Redesigning a minibinder against acetolactate synthase

We start with a 73-residue minibinder that rests a loop and parts of its third and fourth helices against acetolactate synthase from Amylibacter, mostly on the target's strands and loops. Every structure here comes from a model, and every effect on binding is predicted from those structures rather than measured.

Our target, possibly one domain of the enzyme: MIKYGAIGLLAFAGGAMAQPVPDLPSGLVVQLYDLRQIVEDGEPSLLYLGFLADDLSSVEYETASVDLDYLCENFALAEVAQSGQETDEVSIRIMDQPIAYGDADPDVKQFMSFYDITTGQCTWH

Our starting binder: MKREALLEFLEFLKEHDPGNPEIDAIRRQVDKDLDEAIEQAKEFYESVIKNPYSPFPILFPRIYNRLIRVVDQ

Predicted starting complex, target first:
Amino acid sequence: MIKYGAIGLLAFAGGAMAQPVPDLPSGLVVQLYDLRQIVEDGEPSLLYLGFLADDLSSVEYETASVDLDYLCENFALAEVAQSGQETDEVSIRIMDQPIAYGDADPDVKQFMSFYDITTGQCTWH
Amino acid sequence: MKREALLEFLEFLKEHDPGNPEIDAIRRQVDKDLDEAIEQAKEFYESVIKNPYSPFPILFPRIYNRLIRVVDQ
């Protein structure tokens, strides 16, 4: 007599950090698509964040740049602190279709930013 | 040092956007007036980061910063 298999598989991988993406100043809705720590000999260490937006059709650079700065200050810096990883630079992409890290796609609407964070703040260079 | 840094930057531009006549124009300006070529390269960069359909990779700003650290000291 088979009574019960407890099929309560609540295997949350460590990747389910539940770190919420903050509400952006513009109201644009994004989700974190890709997070990578990149360390190459002789280069500053980099945190890359790829955000996927549902609709960039009406977003201009000026709006996107404010959202990108906000993501650096309010998501990236927190991620660095929580990870304990030494990080010198942050790079952020907001894109309306997935682009892999290291790829370029001129047919996809996207906005990119790059920061030095060695001072504890996001500084554009 | 400034000429070499700019030529390196232009080579990167040509690699990723090979059909762009503005890159060739900047390259010709290097031979005429290096300071003007540097300013044109900065203007090119600014136009690219505002363009949502860029052919350049996510590390493009790092490449640009290598130029700027040499030319702006």
């Amino acid at each position: 007599m088979i009574k019960y298999g407890a099929i309560g598989l609540l295997a949350f991988a460590g990747g389910a950090m539940a770190q919420p993406v903050p509400d952006l100043p513009s109201g644009l809705v994004v989700q974190l698509y890709d997070l990578r720590q990149i360390v190459e000999d002789g280069e500053p260490s980099l945190l890359y964040l790829g955000f996927l937006a549902d609709d960039l059709s009406s977003v201009e650079y000026e709006t996107a740049s404010v959202d990108l700065d906000y993501l650096c200050e309010n998501f990236a810096l927190a991620e660095v602190a929580q990870s304990g990883q030494e990080t010198d630079e942050v790079s952020i992409r907001i894109m309306d279709q997935p682009i892999a890290y290291g790829d370029a796609d001129p047919d996809v609407k996207q906005f990119m930013s790059f920061y030095d964070i060695t001072t504890g703040q996001c500084t554009w260079h | 040092m400034k000429r070499e840094a700019l030529l390196e930057f232009l080579e990167f531009l040509k690699e990723h956007d090979p059909g762009n006549p503005e890159i060739d124009a900047i390259r010709r300006q290097v031979d005429k007036d290096l300071d003007e070529a540097i300013e044109q390269a900065k203007e090119f960069y600014e136009s690219v980061i505002k363009n949502p359909y860029s052919p350049f990779p996510i590390l493009f700003p790092r490449i640009y910063n290598r130029l700027i650290r040499v030319v702006d000291q």

In the binder's loop, P52 makes a backbone-to-backbone hydrogen bond with target Q110, while I58 settles among target Y48, R93, Y101 and M112. From helix 4, R62 and R66 form salt bridges with target E43.

Our first step is K50->L/P52->Q/P61->W. Binder K50 leans on target Y61, P52 on target K109 and F111, and P61 on target F114. Swap these in and we end up with a far weaker predicted binder. It has no reliable placement, so we cannot read new contacts. Losing two rigid prolines may disturb its shape, but we cannot single out a cause.

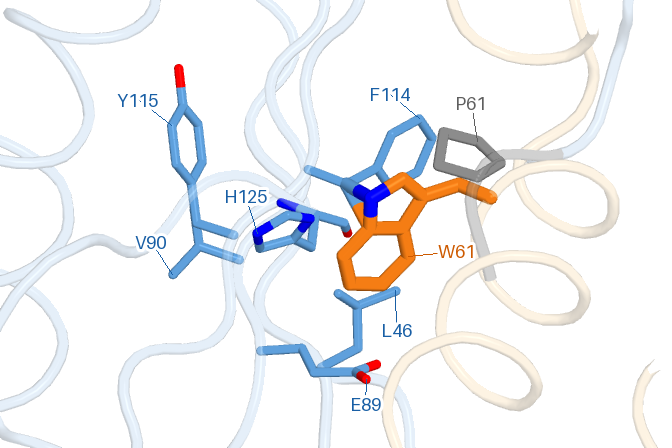
P61->W near target L46, E89 and F114, with the old side chain gray, the new one orange and target residues blue. Here and below, any dashes link polar atoms that lie close in one sampled model; the text counts only contacts that most of the models share.

Back on the starting design, binder N65 in helix 4 touches target H125. If N65->V is applied, predicted binding goes up. Valine touches the same histidine, so a nonpolar side chain probably suits this surface better than an amide. We carry V65 forward in the running best.

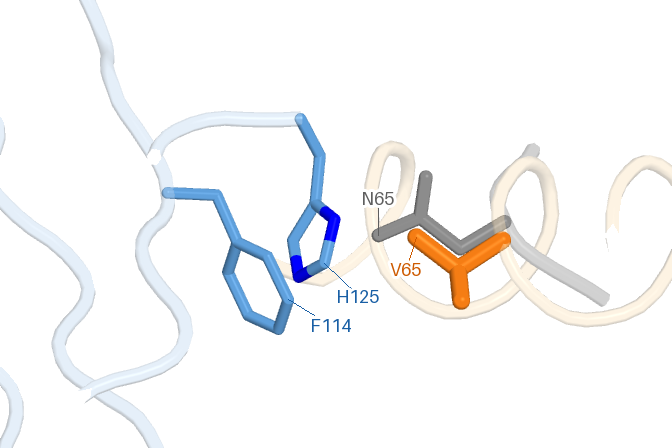
N65->V beside target F114 and H125.

Now take binder I58, nestled against target Y48, R93, Y101 and M112. With I58->N, the modelled complex seems more tightly bound. Asparagine gives up target M112 but keeps the other three, and hydrogen-bonds with target S91, R93 and the G102 backbone. Binder I49 and P61 pick up target M112, and binder P57 reaches target A104. The site's polar groups may reward a hydrogen-bonding partner. We keep N58.

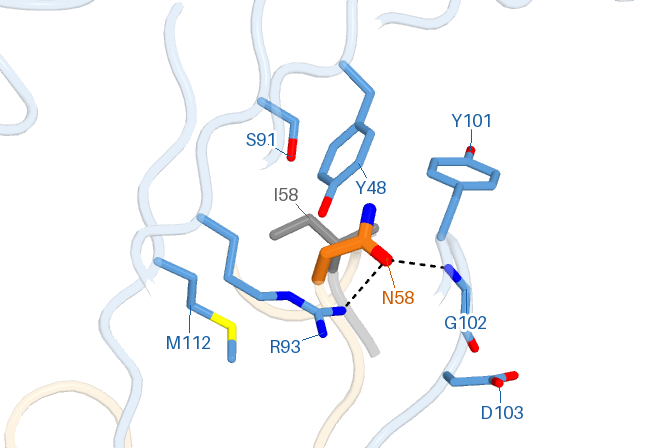
I58->N among target Y48, S91, R93, Y101 and G102.

Next comes P52->G/N58->I/L59->E. Binder P52 rests on target K109 and F111, N58 makes those hydrogen bonds, and L59 lies against target Y101. Swap in all three and the result is a stronger predicted binder. Glycine retains only the backbone bond to target Q110, isoleucine regains its earlier neighbors along with target S91, and glutamate just grazes target Y101. Since asparagine beat isoleucine on its own, the gain may come from the other replacements or from the combination, perhaps through a more relaxed loop. All three join the running best.

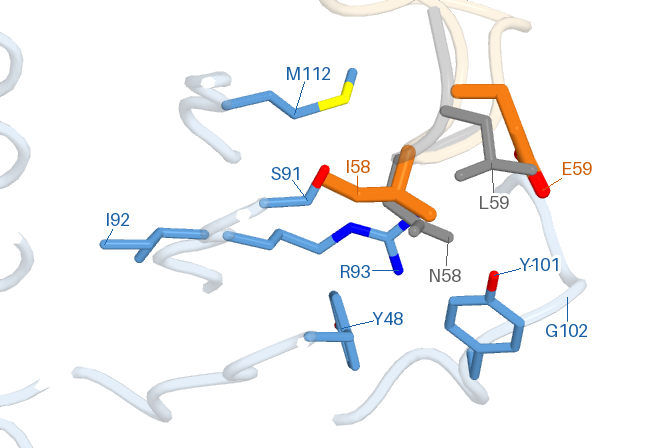
N58->I/L59->E near target Y48, R93, Y101 and M112.

Binder V65 now lies on target F114 and W124. If V65->A is applied, computed binding stays about flat. Alanine keeps F114 and loses W124, while binder R62 gains contacts with target P44 and L46. Either the tryptophan contact matters little or those gains offset it. We stay with valine.

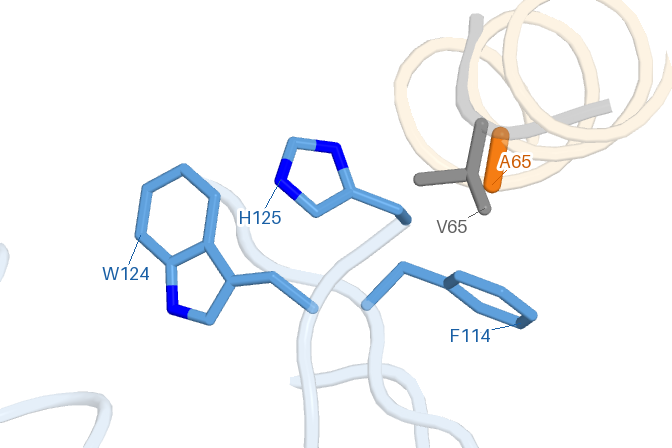
V65->A beside target F114, W124 and H125.

Consider G52->D/Y53->K/P57->E. Binder G52 bonds to target Q110, Y53 lies along target D107, V108 and K109, and P57 meets target A104. With these replacements, the complex seems far more loosely bound in the prediction. No dependable arrangement emerges. Trading a glycine, an aromatic ring and a proline for charges plausibly costs the loop both shape and packing, and we drop the set.

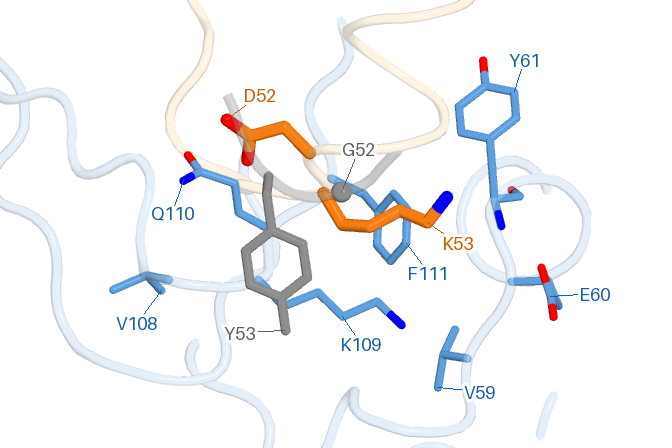
G52->D/Y53->K laid onto the earlier design's pose, near target V108, K109, Q110 and F111.

Binder F56 only brushes target A104 and M112. Swap in F56->Y and the design is expected to bind much like the running best. Tyrosine is just as peripheral, so its hydroxyl apparently finds little to do. Phenylalanine stays.

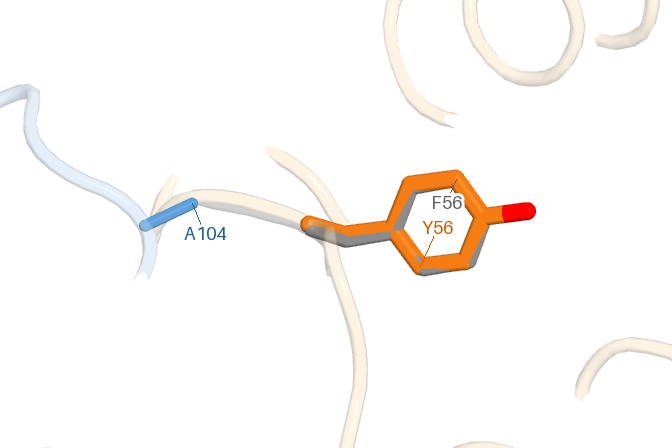
F56->Y near target A104.

Now try K50->F/Y53->W/V65->K. Binder K50 contacts target Y61, Y53 the target loop from D107 to K109, and V65 target F114 and W124. If these are applied, predicted binding goes down sharply. Both new rings keep the old partners, while lysine trades target W124 for H125. A charge on that aromatic patch, or the bulk of tryptophan, could be responsible, but the contacts do not settle it. We keep none of them.

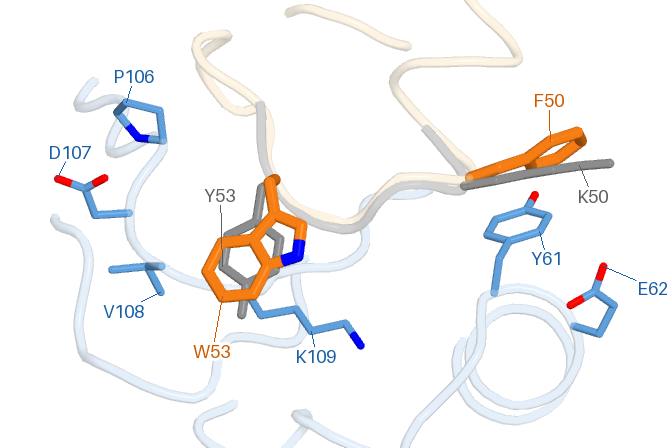
K50->F/Y53->W near target Y61, D107, V108 and K109.

Return to binder V65, on target F114 and W124. With V65->I, the modelled complex seems about as tightly bound. Isoleucine touches the same rings, suggesting that an extra carbon adds little here. We retain valine.

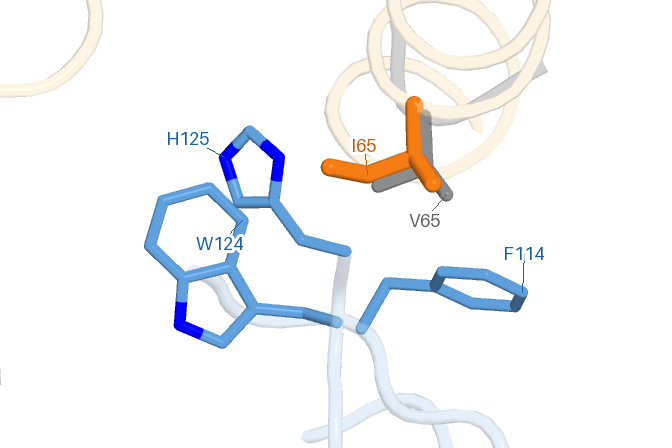
V65->I beside target F114, W124 and H125.

Next is G52->Q/I58->Q/R62->Q. Binder G52 pairs with target Q110, I58 fills the site bordered by target Y48 and M112, and R62 rests on target F114. Swap in the glutamines and we get a much weaker predicted binder. Yet Q52 adds a hydrogen bond to target K109, Q58 bonds to target R93 and G102, and Q62 still touches F114. Position 58 does lose target S91 and M112, and binder I49 leaves target Y61. The new bonds seemingly cannot repay the disturbed fit, so the running best stands.

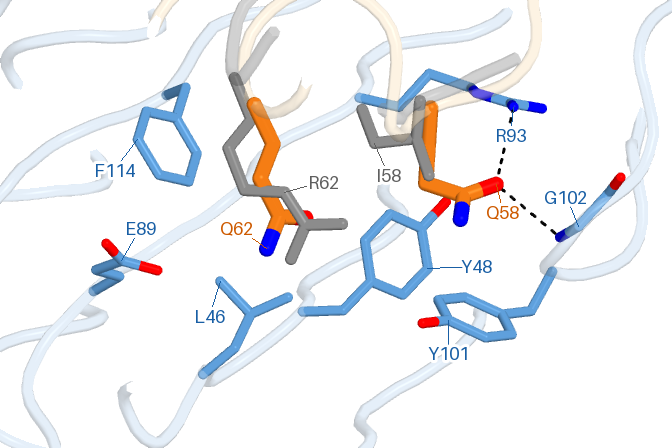
I58->Q/R62->Q near target Y48, R93, Y101 and F114.

Take K50->F/Y53->F/S54->P. Binder K50 sits on target Y61, Y53 follows the target loop, and S54 only skims the surface around target Q110 and M112. If we apply these, computed binding holds roughly level. Both phenylalanines preserve the old contacts, F53 adds target P106, and proline presses on Q110 and M112, though binder P57 leaves target A104. The tyrosine hydroxyl looks dispensable, unless opposing effects cancel. We do not adopt the set.

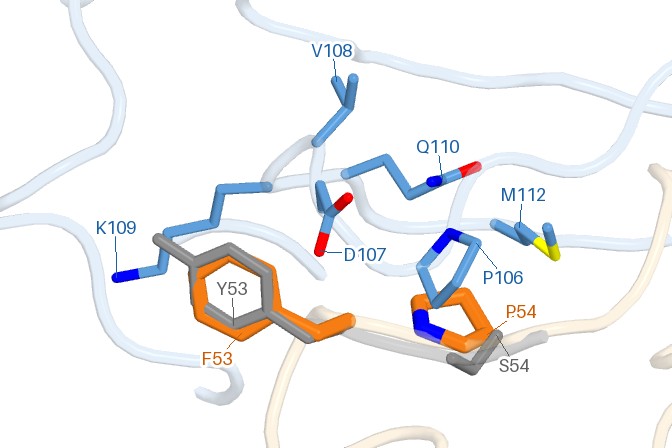
Y53->F/S54->P near target P106, K109, Q110 and M112.

Binder E59 hardly reaches target Y101. With E59->D, the complex seems about as tightly bound in the model. The shorter acid also just grazes that ring, as we might expect at the edge of an interface. We keep glutamate.

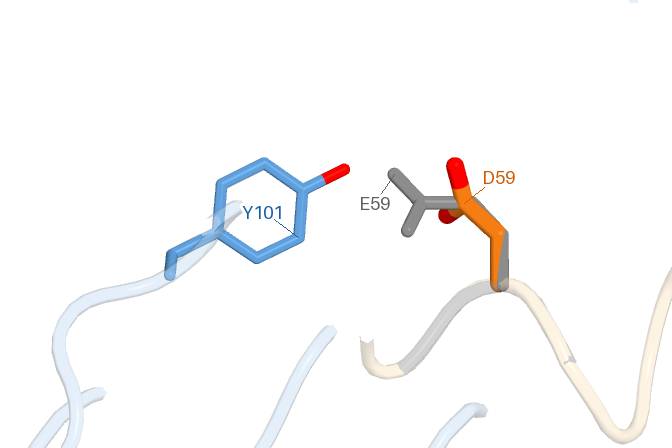
E59->D beside target Y101.

Look again at binder I58, touching target Y48, S91, R93, Y101 and M112. Swap in I58->K and the predicted binder ends up weaker. Lysine keeps both tyrosines and bonds to the Y101 backbone, but loses S91, R93 and M112. Its positive charge is probably unwelcome beside the target's arginine. Isoleucine stays.

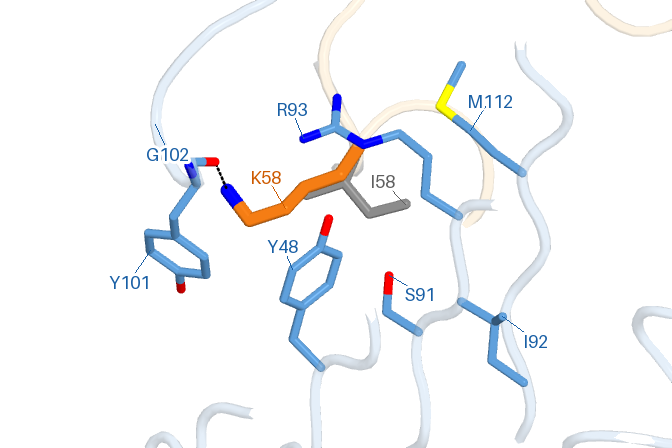
I58->K among target Y48, S91, R93, Y101 and M112.

Now consider G52->E/Y53->W/R62->W. Binder G52 holds target Q110, Y53 covers target D107 through K109, and R62 meets target F114. If these are applied, predicted binding falls steeply. The model cannot place this variant with confidence. Two bulky rings and an added acid may be too much to accommodate, and we discard the combination.

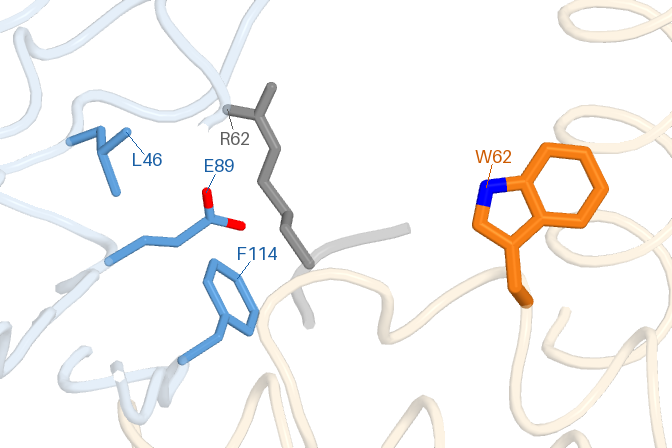
R62->W laid onto the earlier design's pose, near target L46, E89 and F114.

What about reversing the charge of binder E59, on the fringe of target Y101? With E59->K, the modelled complex seems roughly as tightly bound. Lysine scarcely touches that tyrosine either, so charge appears to matter little here. The running best is unchanged.

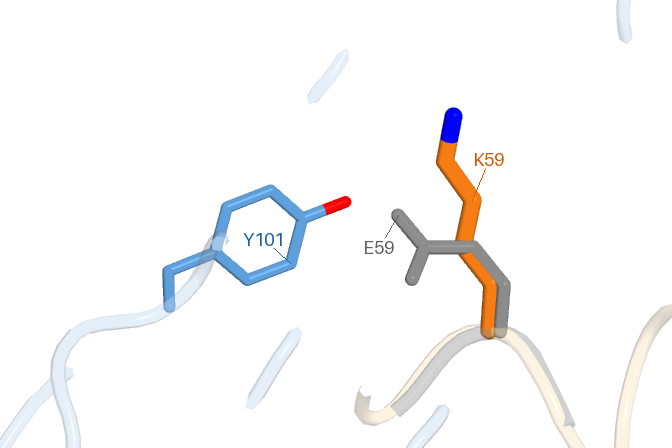
E59->K beside target Y101.

Binder G52 meets the target only through its backbone bond with Q110. Swap in G52->E alone and we have a weaker predicted binder. The bond survives and glutamate adds contacts with target K109 and F111, but binder I49 comes off target Y61, as it does in the glutamine variant. A side chain here may shift the end of helix 3. We keep glycine.

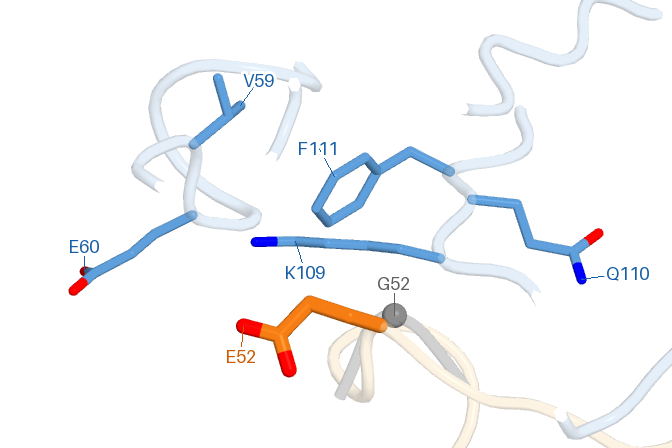
G52->E near target E60, K109, Q110 and F111.

The best design overall is therefore the one from the fourth step, with the net replacements P52->G/L59->E/N65->V. It is predicted to bind far better than the start, through a confidently modelled interface.

Its sequence: MKREALLEFLEFLKEHDPGNPEIDAIRRQVDKDLDEAIEQAKEFYESVIKNGYSPFPIEFPRIYVRLIRVVDQ

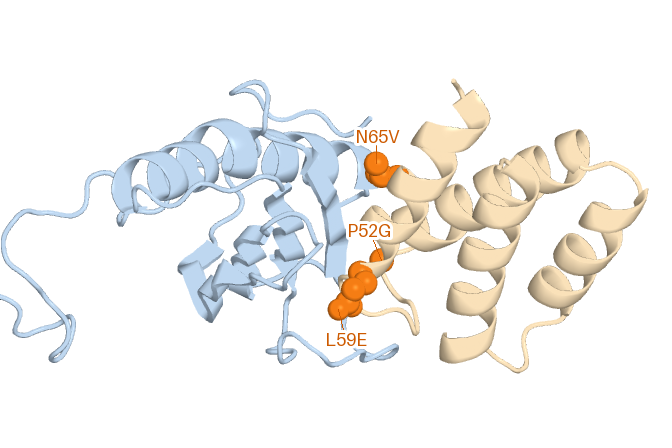
The whole final complex, with the target pale blue, the binder pale orange and side chains that differ from the start as orange spheres.

So what does this target want? In the binder's loop, the predictions favor glycine at 52, bonded to the backbone of target Q110, and a compact, uncharged residue at 58, isoleucine or asparagine, beside target Y48, R93 and Y101. Tyrosine or phenylalanine at binder position 53 suits the target loop, although that position is never varied alone. At binder position 65, they favor a small or medium nonpolar side chain on target F114. The best design also rests I49 and K50 on target Y61, sets P61 and R62 on target F114, and pairs R69 with target D116 in a salt bridge. Binder positions 56 and 59 tolerate the replacements tried.

The predictions argue against lysine at binder position 58 and glutamate at 52. From combined replacements only, they also counsel caution with lysine at 53 or 65 and tryptophan at 53, 61 or 62.